# An antibody Fv against a Mesorhizobium DUF551 domain-containing protein

The surface covered by this Fv ran along a strand of the target, a DUF551 domain-containing protein from Mesorhizobium, into a hydrophobic loop. It extended onto a C-terminal stretch that mixes tryptophans with charged residues.

Target sequence: MWNPIASAPFGPSLQLAVFDQDGVHVLVFPCRKESMGWKNAATGARVEVHPTHWRPWDPEKGDWDPVRNSH

Starting Fv: VH: EVQLVQSGAEVKKPGSSVKVSCKASGGTLRYYLVSWVRQAPGQGLEWMGGIILMASMINYAQKFQGRVTITADESTSTAYMELSSLRSEDTAVYYCARESLSITDSGPSWGQGTLVTVSS VL: NFMLTQPHSVSESPGKTVTISCTRSSGSIGRFGVYWYQQRPGSAPTTVIYRDDERPSGVPDRFSGSIDSSSNSASLTISGLKTEDEADYYCQSLDSSFISAVFGGGTKLTVL

Modelled complex:
Amino acid sequence: MWNPIASAPFGPSLQLAVFDQDGVHVLVFPCRKESMGWKNAATGARVEVHPTHWRPWDPEKGDWDPVRNSH
Amino acid sequence: EVQLVQSGAEVKKPGSSVKVSCKASGGTLRYYLVSWVRQAPGQGLEWMGGIILMASMINYAQKFQGRVTITADESTSTAYMELSSLRSEDTAVYYCARESLSITDSGPSWGQGTLVTVSS
Amino acid sequence: NFMLTQPHSVSESPGKTVTISCTRSSGSIGRFGVYWYQQRPGSAPTTVIYRDDERPSGVPDRFSGSIDSSSNSASLTISGLKTEDEADYYCQSLDSSFISAVFGGGTKLTVL
Repeated sequence: MWNPIASAPFGPSLQLAVFDQDGVHVLVFPCRKESMGWKNAATGARVEVHPTHWRPWDPEKGDWDPVRNSH
Repeated sequence: EVQLVQSGAEVKKPGSSVKVSCKASGGTLRYYLVSWVRQAPGQGLEWMGGIILMASMINYAQKFQGRVTITADESTSTAYMELSSLRSEDTAVYYCARESLSITDSGPSWGQGTLVTVSS
Repeated sequence: NFMLTQPHSVSESPGKTVTISCTRSSGSIGRFGVYWYQQRPGSAPTTVIYRDDERPSGVPDRFSGSIDSSSNSASLTISGLKTEDEADYYCQSLDSSFISAVFGGGTKLTVL
């Protein structure tokens, strides 16, 4: 289940997505909310993305495969 | 079906650079992971680096860090890999591949490969 | 930093079943996704399995992928073996960044 980005929490690792006319486009790495954008939670690198939706990143099998878990 | 079409074979001298292109003909690279993989004669596949355009995220294999540069031009749907300071052991076929980040059920597709020969 | 270990070669008769293993040296095999590629001589690789067990359109259902957490390995299984399956097979998985990949050393499948 995807949540609107405005509700994204600070703290936990999140899976981010962009919803647009062409579909749902997911990031395959965990992200963490920062005061001025997003960070790759696995590497600490800044991420230049404009997500529309989020869900919790589950460190178990499902989160690495965004397509499988979206159904 | 989108085809990944790579630039033609190249013969290079040691110490020079090569830039290989990979065009997503009839498609886009925006919502894809694009990877570069090479294969020396008689050897296995070796990952060099990858780019996620929608996130401006680039990673390189440590072996190639400092010698490889991966870029992309979204307007032409073309990715590039440049390898500098070429040596004879860089002789290989260089492949691009892309995997959709969209919620669809297709695996990575591969370009046809580009032979780069480094010799004096 | 990790390695994926595959057998150097396997062989089996037409009509039989072969399994090619891919063992991960560190980190849980099931966490990072496993891909399998087929490469015939002189050709580019093609994807036969992605994301552990998914089959691209056009790949016969006699190809299957699986994960064994207890041995920290993945397997590619090819049933109903055909002479056209003779190729090199590579596994691939991701490191902890979820972007960077590592390939196994490859397995030459001979169909006798």

All structures and binding outcomes here were computed, not measured. Numbering is sequential along each chain. Binder residues are marked VH or VL, and unmarked residues belong to the target.

Initially, CDR-H3 made backbone hydrogen bonds with V24 and V26, CDR-H2 and CDR-L3 met around F29, and CDR-L1 and CDR-L2 faced the C-terminal stretch. Each variant was made from and compared with the baseline, the best design so far.

## VL F98L

VL F98L sharply decreased predicted affinity. The CDR-L3 phenylalanine had rested against F29, P30, W57 and W64, a cluster of rings well suited to an aromatic partner. Leucine was probably too small to span them, although the variant could not be placed reliably.

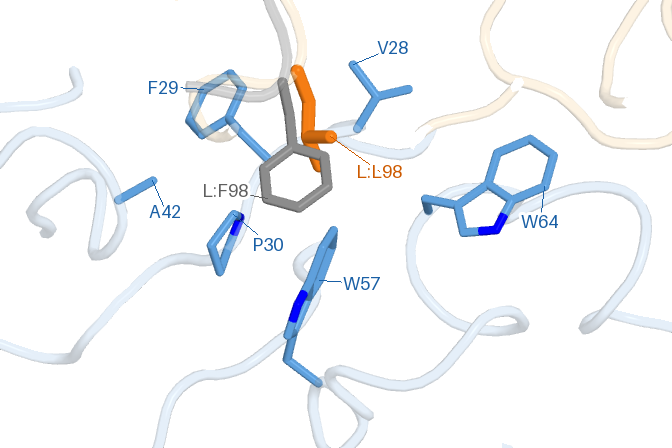
VL F98L laid onto the baseline pose near F29, P30, W57 and W64, with the old side chain gray, the new one orange and target residues blue. In every panel, a dashed line is a polar contact in that particular model; only those that persist from model to model count as bonds in the text.

## VH A55L/VL D53L

With VH A55L/VL D53L, the modelled interaction became much weaker. VH A55 had touched L27 and shared a backbone hydrogen bond with E48, while VL D53 had formed a salt bridge with R68. Crowding or the lost charge could have been responsible, but the edits came together and the new pose was uncertain.

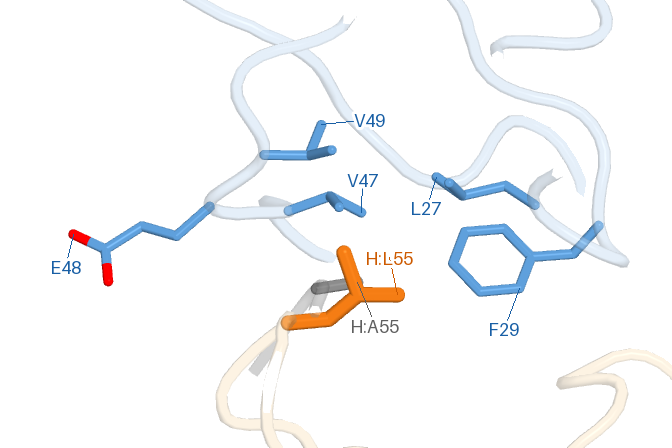
VH A55L beside target L27, F29 and E48.

## VH Y31K/I103L

Predicted affinity decreased with VH Y31K/I103L. The CDR-H1 tyrosine had hydrogen-bonded to D20 and lain against H25, and the CDR-H3 isoleucine had bonded to the V24 backbone while contacting V24, V67 and S70. No dependable structure showed what replaced these contacts.

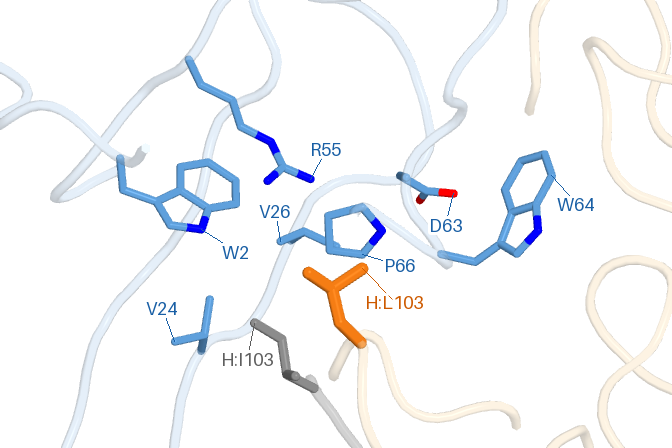
VH I103L near target V24, V26 and P66.

## VH M57Q

VH M57Q strengthened the modelled interaction and was carried forward. In CDR-H2, methionine had lain against F29 and V47. Glutamine kept the F29 contact and added hydrogen bonds to N40 and the R46 backbone. Its amide tip apparently suited the polar rim of this hydrophobic patch.

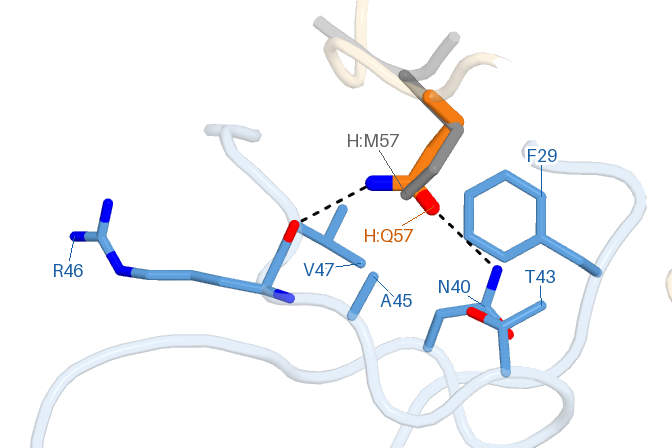
VH M57Q among target F29, N40, R46 and V47.

## VH L101M

The modelled interaction got weaker with VH L101M. Like leucine, methionine at this CDR-H3 position bonded to V26 through its backbone and touched V28. The unchanged contacts did not explain the loss.

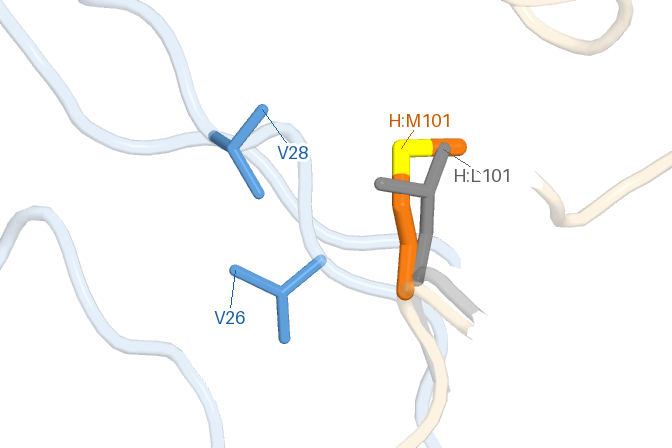
VH L101M with target V26 and V28.

## VH L101F

VH L101F lowered predicted affinity. The ring reached V26, V28 and W64, but the backbone bond to V26 disappeared. So did the hydrogen bonds from VH S102 to H25 and VH I103 to V24, and the contact between VH M54 and V18. The added bulk may have pried CDR-H3 off the strand.

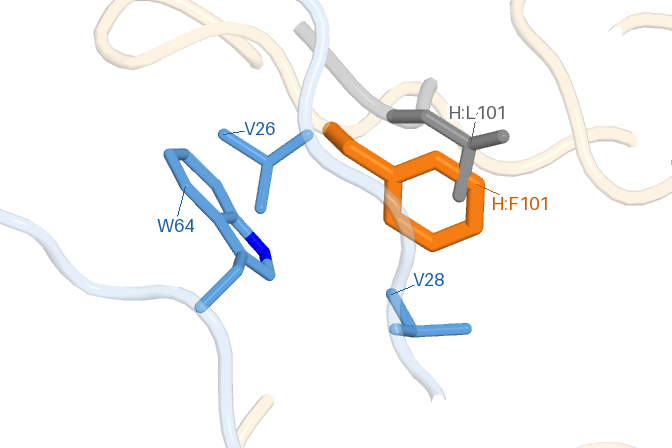
VH L101F with target V26, V28 and W64.

## VL I99H

Predicted affinity fell with VL I99H. Histidine preserved this CDR-L3 position's contact with F29 and gained a hydrogen bond to N40. That bond seemingly did not compensate for putting a more polar side chain against the phenyl ring.

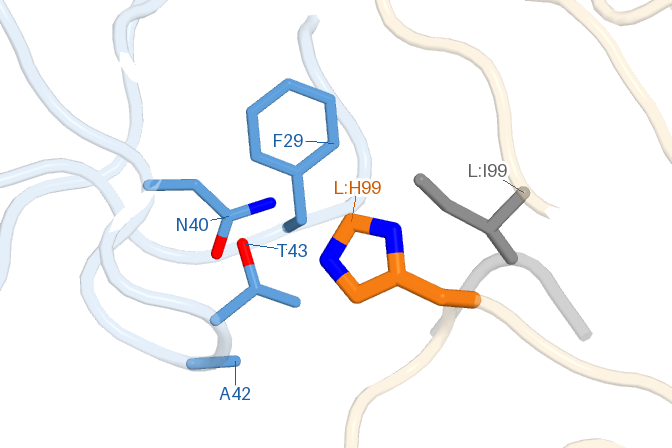
VL I99H near target F29 and N40.

## VL G30W

VL G30W left predicted affinity about the same and was not kept. The CDR-L1 glycine had only grazed W64 in the baseline, whereas tryptophan leaned on E60 and made a backbone hydrogen bond to W64. The extra contact brought no evident benefit.

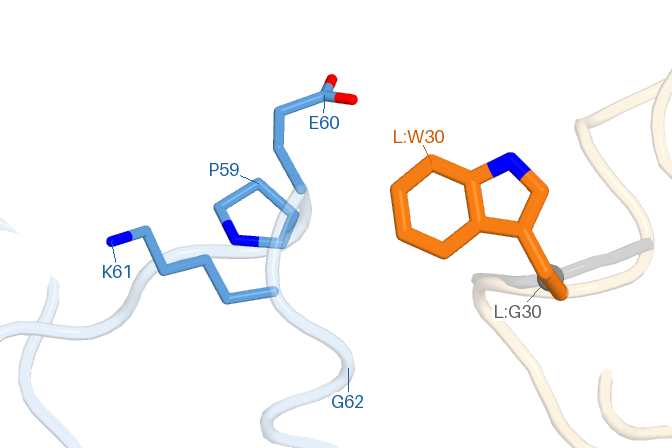
VL G30W beside target P59, E60 and K61.

## VH A55Y

VH A55Y made the modelled interaction far weaker. Alanine had nestled against L27 and F29, and the tyrosine variant had no reliable pose. Both variants that enlarged this residue fared badly, suggesting that there was little room around its methyl group.

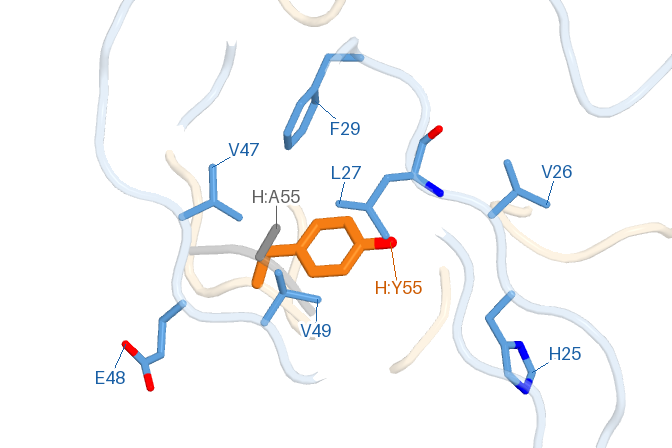
VH A55Y among target L27, F29, V47 and E48.

## VH T104P

Predicted affinity increased with VH T104P, which entered the baseline. Threonine had merely brushed V67, and proline made no persistent target contact, so contacts did not explain the gain. Proline restricts the backbone and may have steadied CDR-H3 in its bound shape.

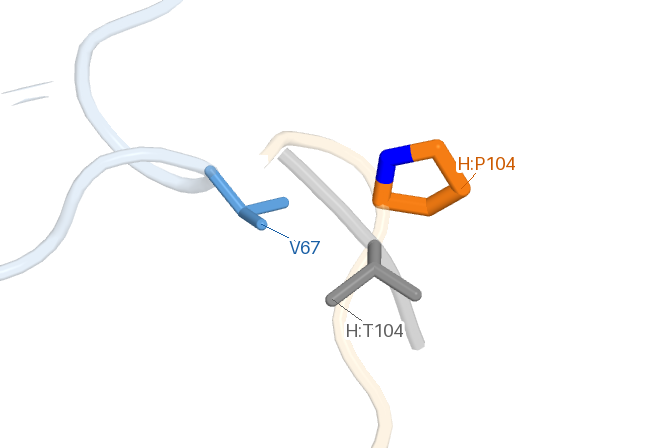
VH T104P near target V67.

## VL F32M/F98I

VL F32M/F98I weakened the modelled interaction. In CDR-L1, methionine turned a glancing contact with W64 into packing and a backbone hydrogen bond. Isoleucine, however, retained only a faint touch on F29 from the ring cluster, and VL I99 lost its F29 contact. Given VL F98L, removal of the CDR-L3 ring was the likelier cause, though this pair did not isolate it.

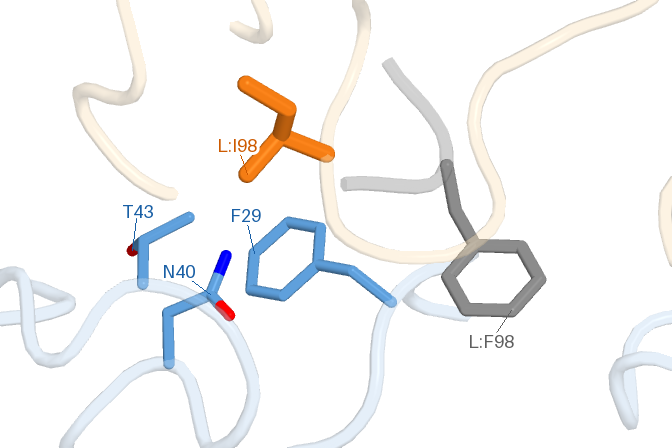
VL F98I near target F29, N40 and T43, with the old binder laid onto the new pose.

## VH I52L

Predicted affinity dropped steeply with VH I52L. Both isomers touched F29, but elsewhere in CDR-H2, VH A55 lost L27, and VH Q57 lost F29 and its bond to R46. New VL contacts with V28, W64 and R68 did not compensate. Isoleucine's branching close to the backbone may have helped position its neighbours.

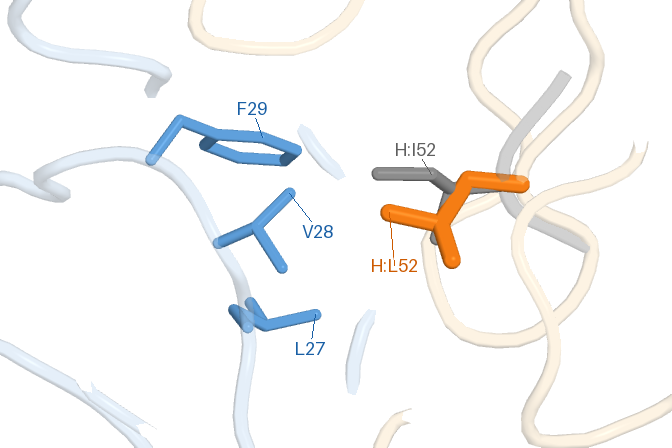
VH I52L beside target L27, V28 and F29.

## VL R31Y/F32M

The modelled interaction was essentially unchanged by VL R31Y/F32M, so the baseline stayed. Tyrosine kept arginine's packing against P59 without its hydrogen bonds to P59 and W64, and methionine lost phenylalanine's light touch on W64. Contacts shifted around VH I103 and VL R51, perhaps balancing these losses.

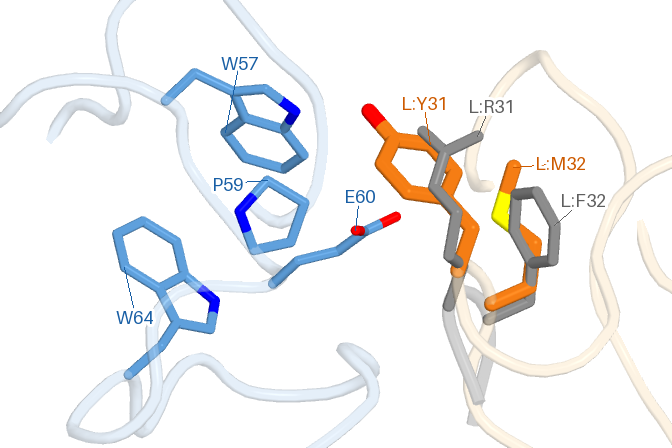
VL R31Y/F32M with target W57, P59, E60 and W64.

## VH P108I/VL D52N

VH P108I/VL D52N increased predicted affinity, and both edits were kept. Neither residue at VH 108, in CDR-H3, contacted the target consistently. In CDR-L2, aspartate had touched W64 and paired with R68, whereas asparagine only skimmed D63. VL E54 picked up a salt bridge to R68, though it also approached the like-charged D65. Less negative charge near the target's aspartates might have helped, as might a reshaped CDR-H3, but neither edit was tested alone.

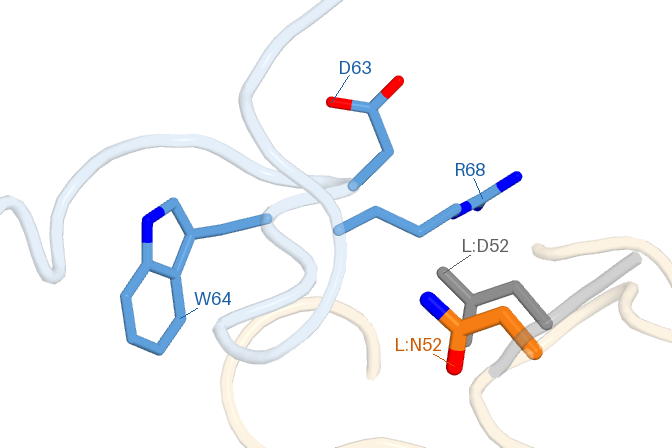
VL D52N near target D63, W64 and R68.

## VH I103L

Predicted affinity held steady with VH I103L, which was not adopted. Leucine reproduced isoleucine's backbone bond to V24 and its contact with V67. This pointed to VH Y31K as the likely liability in VH Y31K/I103L, although the baseline had since changed.

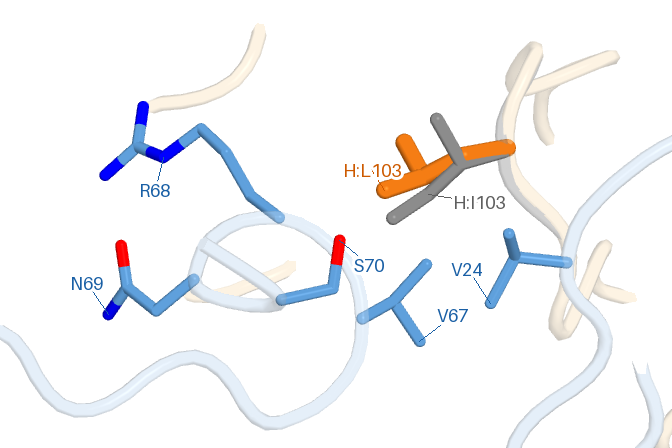
VH I103L with target V24, V67 and S70.

## VH S102G/VL R31K

With VH S102G/VL R31K, the modelled interaction grew weaker. Glycine lost serine's hydrogen bond to H25 and only grazed V24, P66 and V67. Lysine exchanged arginine's P59 contact and E60 salt bridge for a backbone hydrogen bond to W64. Either edit could have mattered, though the earlier tolerance of VL R31Y/F32M cast more suspicion on the glycine.

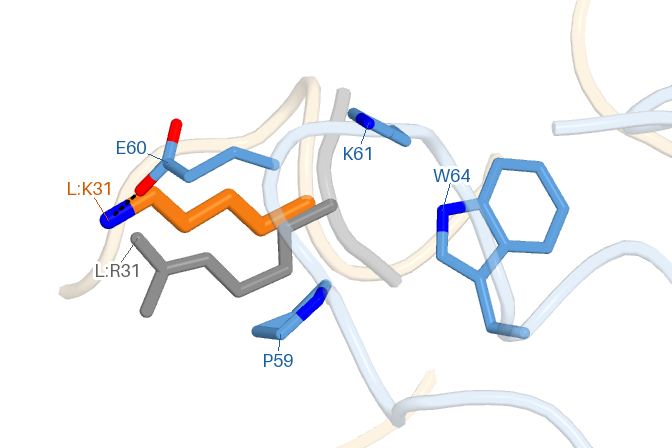
VL R31K beside target P59, E60 and W64.

## The best design: VH M57Q/T104P/P108I with VL D52N

The best design combined these four edits. Its modelled interaction was much stronger than that of the starting Fv, and its interface was predicted with confidence.

Final Fv: VH: EVQLVQSGAEVKKPGSSVKVSCKASGGTLRYYLVSWVRQAPGQGLEWMGGIILMASQINYAQKFQGRVTITADESTSTAYMELSSLRSEDTAVYYCARESLSIPDSGISWGQGTLVTVSS VL: NFMLTQPHSVSESPGKTVTISCTRSSGSIGRFGVYWYQQRPGSAPTTVIYRNDERPSGVPDRFSGSIDSSSNSASLTISGLKTEDEADYYCQSLDSSFISAVFGGGTKLTVL

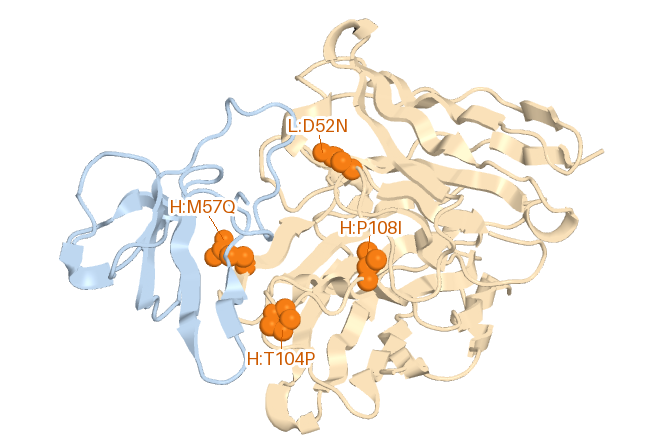
The final complex, with the target pale blue, the binder pale orange and side chains that differ from the start as orange spheres.

## What this target wanted from a binder

Around F29, the predictions favored closely fitted hydrophobic side chains: an aromatic ring at VL 98, isoleucines at VH 52 and VL 99, and a small residue at VH 55. At the rim, glutamine at VH 57 combined packing with hydrogen bonds.

Along the strand, they favored keeping the backbone bonds to V24 and V26, with leucine at VH 101, isoleucine or leucine at VH 103, and proline at VH 104. Paired edits gave less direct support to VH Y31 and VH S102 beside H25. Toward the C-terminus, the best model paired VL R51 with D65, and VL D53 and VL E54 with R68, while CDR-L1 tolerated some variation.

The predictions argued against enlarging VH A55, removing the VL F98 ring, or trading the strand's backbone bonds for extra bulk. Even conservative replacements of VH I52 and VH L101 were disfavored.